How can a small protein grip a surface that mixes exposed strands, acidic and basic side chains, and scattered hydrophobic groups? This is the problem posed by a site on the heat-shock protein HslJ from Vibrionaceae, approached here with an 80-residue minibinder. All structures and binding effects come from computation, not measurement.

Target: MNKSVFASVMALFLSACTNTQSVNVSENAAQESQQATMDVTKTNLQHHHWILTKVNGEPVKVVEGFLPPTLEIGEEFTANGHSGCNRYFGQAELEGDQFRVQGMGSTMMACPEPSMELEQLVTDVLSGWSKVTLTENAIMLNGNANNLEFKLQDWVY

Starting binder: MDFELQIQRNERDGYFMVAVEKPDDGKKFILDIDMEEFELIDVGAFDDSDDYDEDEAREFFEENKDEIKEEKEEYLEEHQ

Each round modifies the parent sequence, meaning the best design so far. Replaced residues belong to the binder, and their contact partners to the target.

## Round 1

Q: Loop residue Glu11 only grazes target Glu72 and Trp155. What does Glu11Leu do?

A: The modelled interaction hardly changes, and the parent sequence stays. Leu11 makes a backbone hydrogen bond to Glu72, but its hydrophobic side chain apparently adds little.

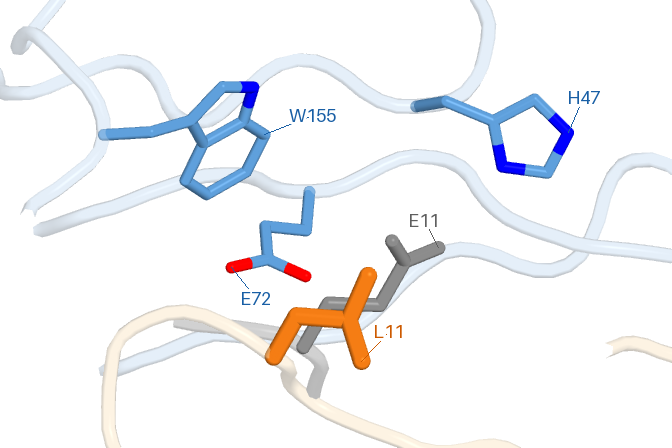
Glu11Leu near target His47, Glu72 and Trp155, with the old side chain gray, the new one orange and target residues blue. Each close-up shows one of several predicted models, with close polar atoms joined by dashes; only those that persist from model to model count as bonds in the text.

## Round 2

Q: Pro23 sits in a loop without steady target contact. Does Pro23Lys matter?

A: It is predicted to strengthen binding and is carried forward. Lys23 has no steady partner either, so contacts do not explain the gain.

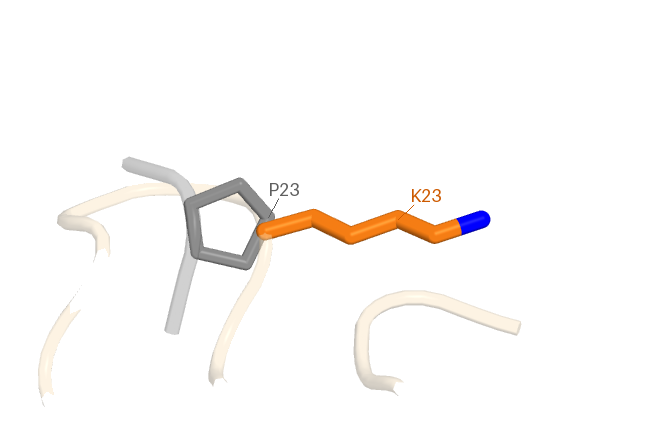
Pro23Lys, with no target residue near enough to draw.

## Round 3

Q: Strand residue Phe46 rests on target Gly105, loop residue Asp47 pairs backbones with Met104, and helical Tyr75 lies against Glu75. How does Phe46Trp/Asp47Ser/Tyr75Asp fare?

A: It greatly underperforms in silico and is dropped. Ser47 keeps the backbone bond, but Trp46 makes only glancing contact and Asp75 disengages. Poorly fitting bulk or a new acid near Glu75 could be responsible.

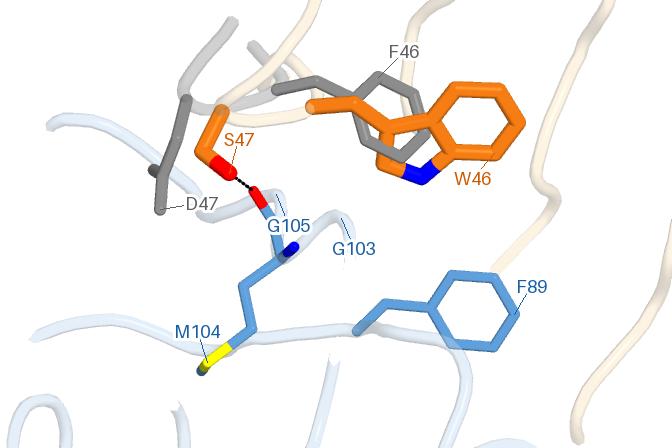
Asp47Ser/Phe46Trp beside target Phe89, Met104 and Gly105.

## Round 4

Q: Arg9, on the first strand, forms a salt bridge with target Glu75. In the next loop, Glu11 has no steady partner and Asp13 brushes His49, Thr70 and Arg87. What follows from Arg9Glu/Glu11Val/Asp13Glu?

A: The modelled interaction gets much weaker, so the parent sequence stands. The bridge disappears, and none of the new residues makes firm contact. Charge reversal near Glu75 is a plausible cause, though not isolated.

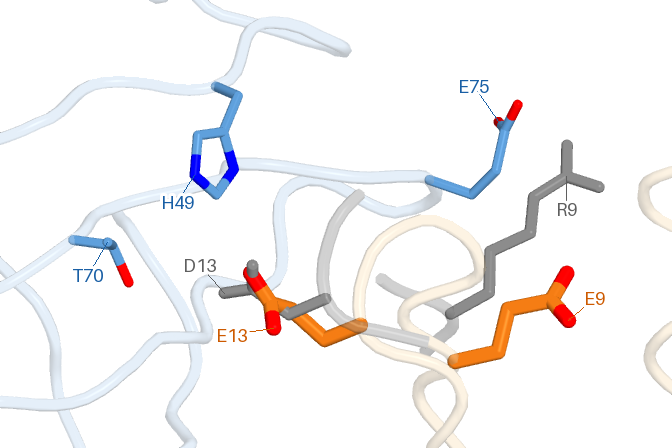
Asp13Glu/Arg9Glu with target His49, Thr70 and Glu75.

## Round 5

Q: On the binder's strands, Gln6 contacts target Thr78, Phe89 and Gln91, Tyr15 hydrogen-bonds to Asn80 and leans on Arg87, and Phe46 meets Gly105. What does Gln6Thr/Tyr15Thr/Phe46Tyr do?

A: It is predicted to weaken binding sharply and is discarded. Tyr46 touches Phe89 and Gly105, but both threonines lose most or all contact, probably because they are too short.

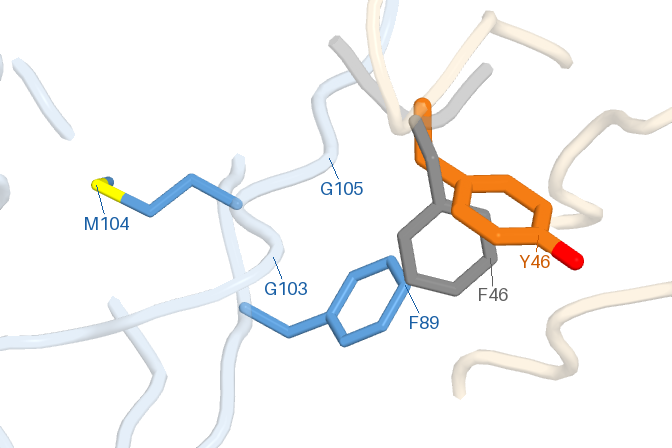
Phe46Tyr near target Phe89, Met104 and Gly105.

## Round 6

Q: Binder Arg9 and Tyr75 both contact target Glu75, while Tyr15 meets Asn80 and Arg87. How does Arg9Trp/Tyr15Arg/Tyr75His compare?

A: In silico it falls far below the parent sequence, which stays. Both Glu75 contacts vanish, and Arg15 lies against Arg87. The lost salt bridge and like-charge repulsion may both contribute.

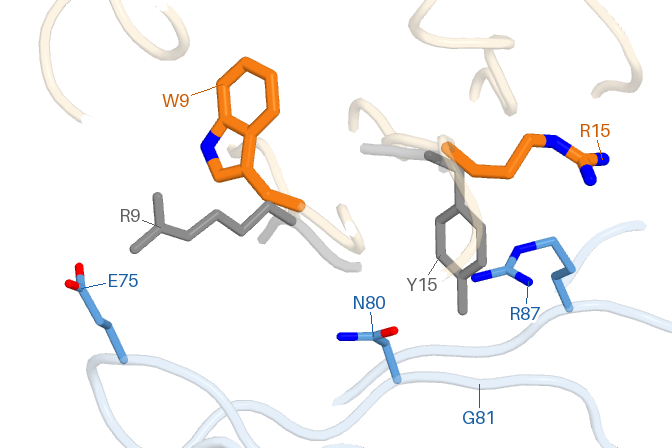
Tyr15Arg/Arg9Trp with target Glu75, Asn80 and Arg87.

## Round 7

Q: Along the strands, Asn10 hydrogen-bonds to target Glu72 and Asn80, Ile30 rests on Gly105, and Val43 skims Thr107 and Met108. What about Asn10Val/Ile30Leu/Val43Leu?

A: Predicted binding weakens greatly, and the set is dropped. The binder cannot be placed reliably, so new contacts are unknown. Valine cannot make asparagine's side-chain hydrogen bonds, which may be part of the cause.

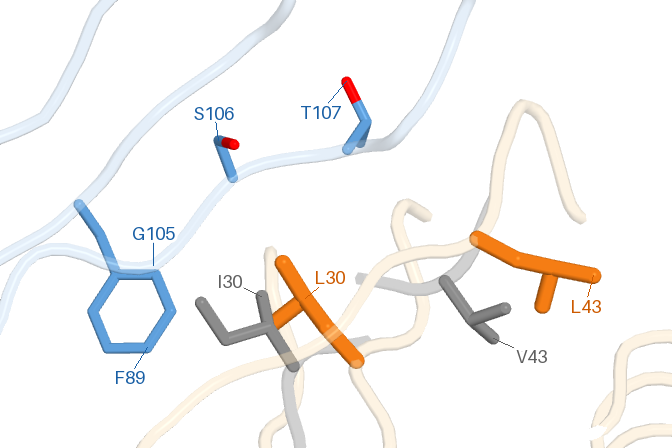
Ile30Leu/Val43Leu with target Phe89, Gly105, Ser106 and Thr107.

## Round 8

Q: Phe46, on the fourth strand, lies against target Gly105. What does Phe46Pro do alone?

A: It performs about equally in silico and is not adopted. Pro46 only skims Met104 and Gly105, while binder Gln8 trades hydrogen bonds with target Thr78 for one to the Gly90 backbone. The aromatic ring appears dispensable.

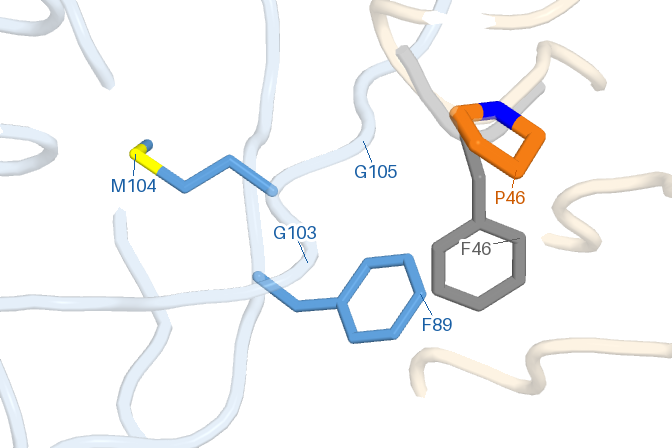
Phe46Pro beside target Phe89, Met104 and Gly105.

## Round 9

Q: Asn10 bonds to target Glu72 and Asn80, loop residue Arg12 lies on His49 and Gln153, and helical His79 touches Glu75. How does Asn10Tyr/Arg12Lys/His79Gly fare?

A: The modelled interaction becomes far weaker, and the parent sequence remains. No dependable binding geometry emerges. Losing Asn10 is again a suspect, but the other replacements cannot be cleared.

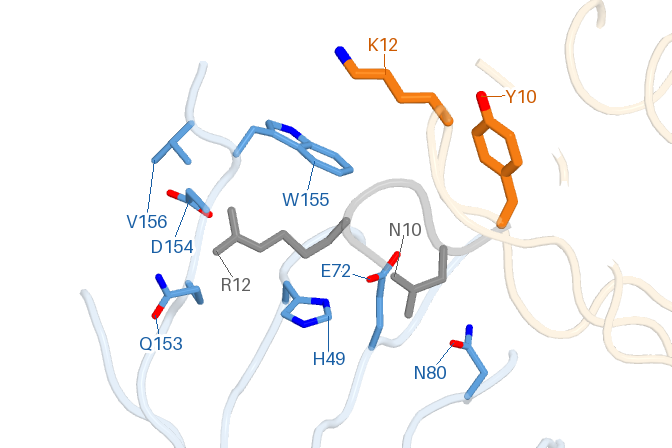
Arg12Lys/Asn10Tyr laid onto the parent's pose, near target His49, Glu72, Asn80 and Gln153.

## Round 10

Q: Phe46 meets target Gly105, Asp47 pairs with Met104, and loop residue Tyr52 rests on Met108. What comes of Phe46Leu/Asp47Asn/Tyr52Thr?

A: The variant underperforms in silico and is set aside. Leu46 touches Phe89, Asn47 keeps the backbone bond, and Thr52 still reaches Met108. Threonine may cover methionine less well than a ring does, but the contacts give no clear cause.

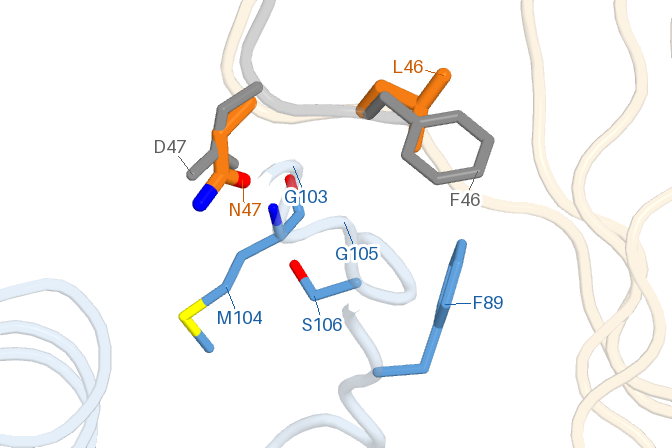
Phe46Leu/Asp47Asn with target Phe89, Met104 and Gly105.

## Round 11

Q: Asp13 and fourth-strand Ile41 both graze target Arg87, while Tyr15 contacts it and Asn80. What does Asp13Ser/Tyr15Glu/Ile41Thr do?

A: Binding is predicted to weaken, so it is not kept. Glu15 forms a salt bridge with Arg87 but loses Asn80, and Ser13 and Thr41 have no steady partners. The new charge pair seemingly cannot repay those losses.

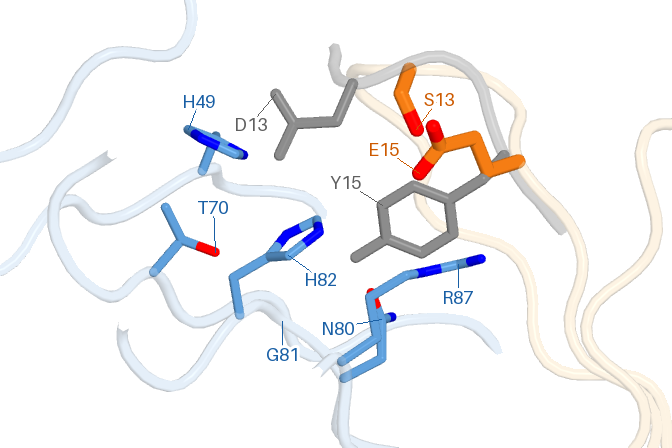
Tyr15Glu/Asp13Ser near target His49, Asn80 and Arg87.

## Round 12

Q: Glu11 lacks a steady partner, Arg12 lies on target His49 and Gln153, and Phe46 meets Gly105. How does Glu11His/Arg12Phe/Phe46Pro compare?

A: It outperforms in silico and becomes the parent sequence. His11 hydrogen-bonds to Glu75 and touches Trp155. Phe12 keeps arginine's partners and adds Asp154 and Trp155, and both loop residues make backbone bonds to Glu72. Since Phe46Pro alone is neutral, the two new rings probably supply the gain.

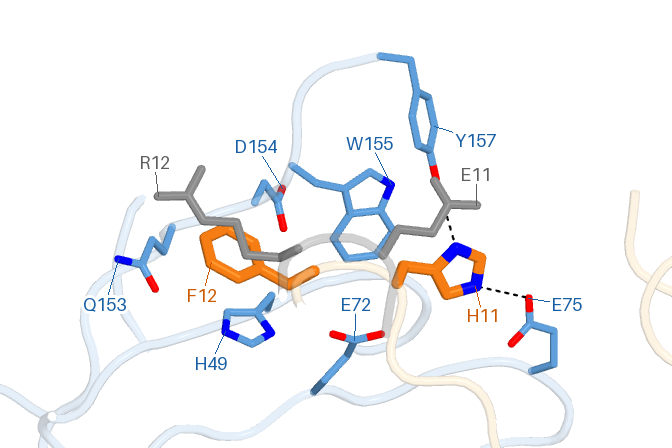
Arg12Phe/Glu11His with target His49, Glu72, Glu75 and Trp155.

## Round 13

Q: Arg9 makes a backbone bond to target Asn80, Tyr15 leans on Arg87, and third-strand Asp32 forms a salt bridge with Arg87. What about Arg9Gln/Tyr15Arg/Asp32Tyr?

A: The set is predicted to weaken binding greatly and is dropped. Its placement is too uncertain to read contacts. Repulsion between binder Arg15 and target Arg87 is one possibility, as in round 6.

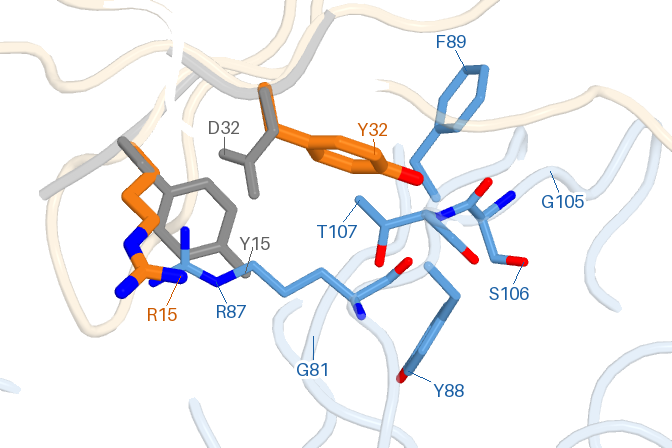
Asp32Tyr/Tyr15Arg laid onto the parent's pose, near target Arg87, Phe89 and Thr107.

## Round 14

Q: Second-strand Ala19 touches target Phe89, Ile41 brushes Arg87, and His79 contacts Glu75 and hydrogen-bonds to Glu76. What follows from Ala19Gly/Ile41Leu/His79Arg?

A: The modelled interaction gets stronger, and all three are kept. Arg79 stays against Glu75 and forms a salt bridge with Glu76, while Gly19 and Leu41 make only marginal contact. Charge pairing is the likeliest explanation, though untested alone.

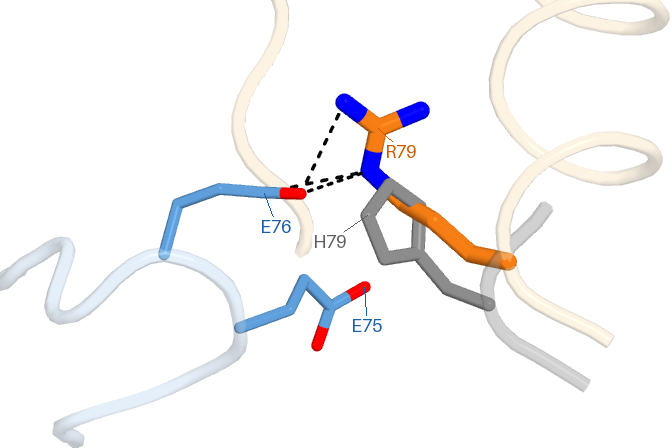
His79Arg beside target Glu75 and Glu76.

## Round 15

Q: Arg9 bonds to target Glu75 and Asn80, Ile30 covers Phe89, Gly105 and Ser106, and fourth-strand Ala45 pairs backbones with Ser106 and touches Met108. How does Arg9Lys/Ile30Tyr/Ala45Val fare?

A: It underperforms heavily in silico and is discarded. Lys9 loses both bonds despite its charge, Tyr30 retains only Phe89, and Val45 keeps just the backbone pairing. Arginine's reach may matter, and the larger side chains may fit poorly.

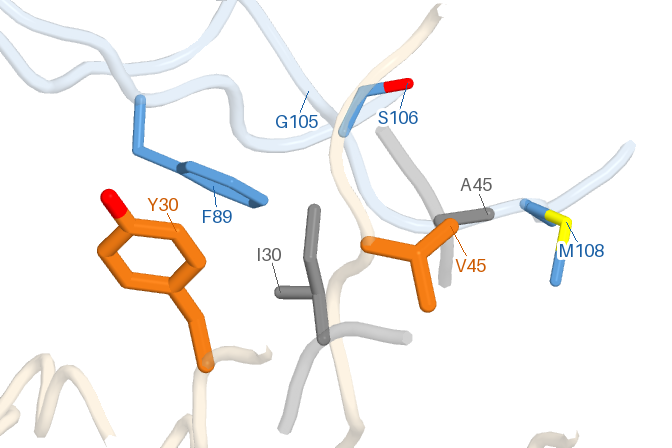
Ala45Val/Ile30Tyr with target Phe89, Gly105, Ser106 and Met108.

## Round 16

Q: His11 bonds to target Glu72 and Glu75 and rests on Trp155. What does the reversion His11Glu do?

A: The modelled interaction weakens, so histidine stays. Glu11 keeps the backbone bond and hydrogen-bonds to His47, but brings negative charge close to Glu72 and Glu75. This single replacement suggests that histidine better suits the acidic patch.

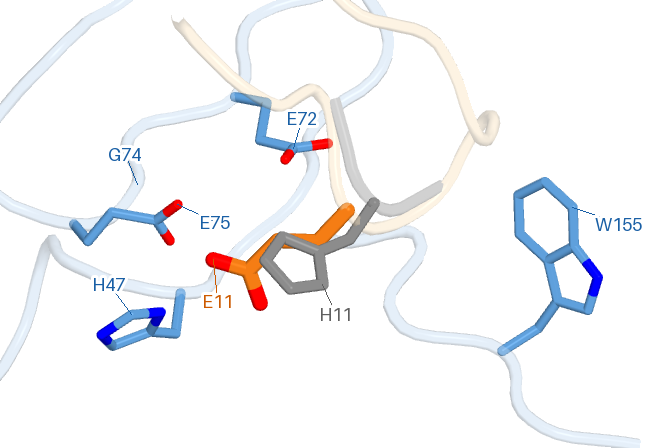
His11Glu near target His47, Glu72, Glu75 and Trp155.

## Round 17

Q: Ile30 covers target Phe89, Gly105 and Ser106, Asp32 bridges to Arg87, and Asp47 pairs with Met104. What comes of Ile30Val/Asp32Ala/Asp47Leu?

A: Binding is predicted to strengthen, and the set is adopted. Val30 and Leu47 keep the earlier contacts, Ala32 gives up the salt bridge, and binder Gln8 gains a hydrogen bond to target Asn80. Leucine may suit the nonpolar Met104 better, though individual effects are unresolved.

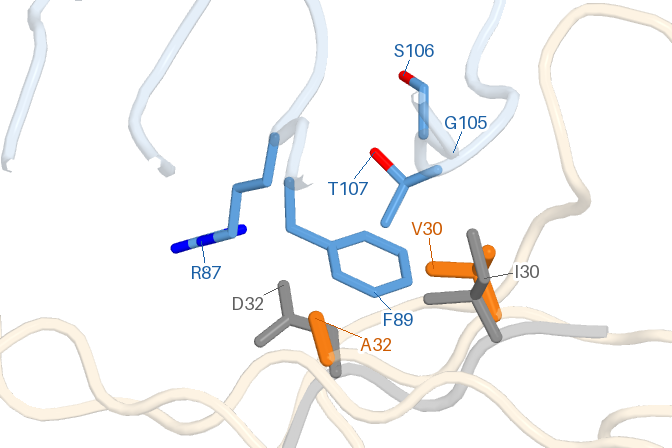
Ile30Val/Asp32Ala with target Arg87, Phe89, Gly105 and Thr107.

## Round 18

Q: Tyr52 lies against target Met108. What does Tyr52Glu do?

A: The modelled interaction gets far weaker, and tyrosine stays. No trustworthy arrangement of the complex emerges. A carboxylate is probably a poor substitute for a ring against methionine, consistent with the milder decline of the threonine-containing variant.

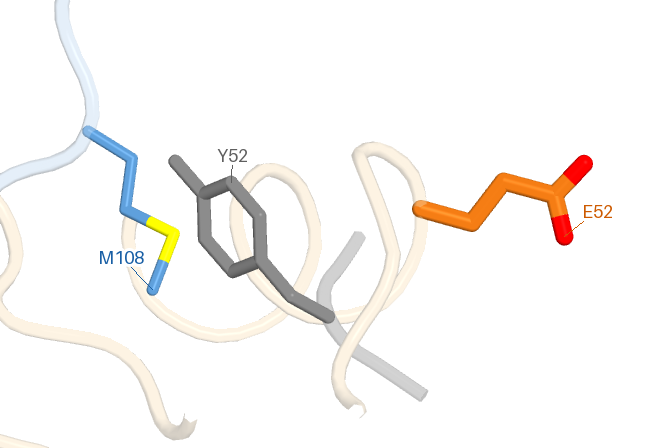
Tyr52Glu laid onto the parent's pose, beside target Met108.

## What the predictions favor

The best design comes from round 17 and far outperforms the start in silico. It carries Glu11His/Arg12Phe/Ala19Gly/Pro23Lys/Ile30Val/Asp32Ala/Ile41Leu/Phe46Pro/Asp47Leu/His79Arg.

Final binder: MDFELQIQRNHFDGYFMVGVEKKDDGKKFVLAIDMEEFELLDVGAPLDSDDYDEDEAREFFEENKDEIKEEKEEYLEERQ

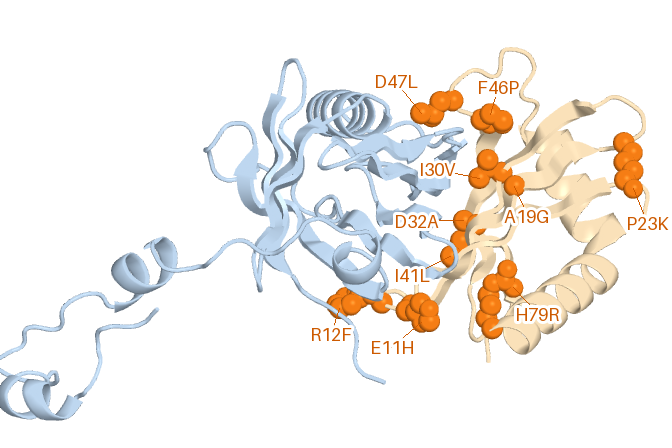
The final complex, with the target pale blue, the binder pale orange and side chains that differ from the start as orange spheres.

At the interface, single replacements most directly support binder Tyr52 against target Met108 and binder His11 beside target Glu75 and Trp155. Other preferences rest on combined replacements and are less certain.

Facing target Glu72, Glu75, Glu76 and Asn80, the predictions favor hydrogen-bond donors and positive charge, supplied by binder Gln8, Arg9, Asn10 and Arg79. They also favor rings at binder position 12, against target His49 and Trp155, and position 15, against target Arg87. Nonpolar binder Met17 and Val30 cover target Phe89, while the backbones of binder Val43, Ala45 and Leu47 pair with target Met108, Ser106 and Met104. Neither a ring at binder position 46 nor a salt bridge from position 32 appears necessary.

On the binder, the predictions argue against acids at positions 9, 11 and 52, extra bulk at position 30, and giving up Asn10 or Tyr15, particularly for an arginine that faces target Arg87.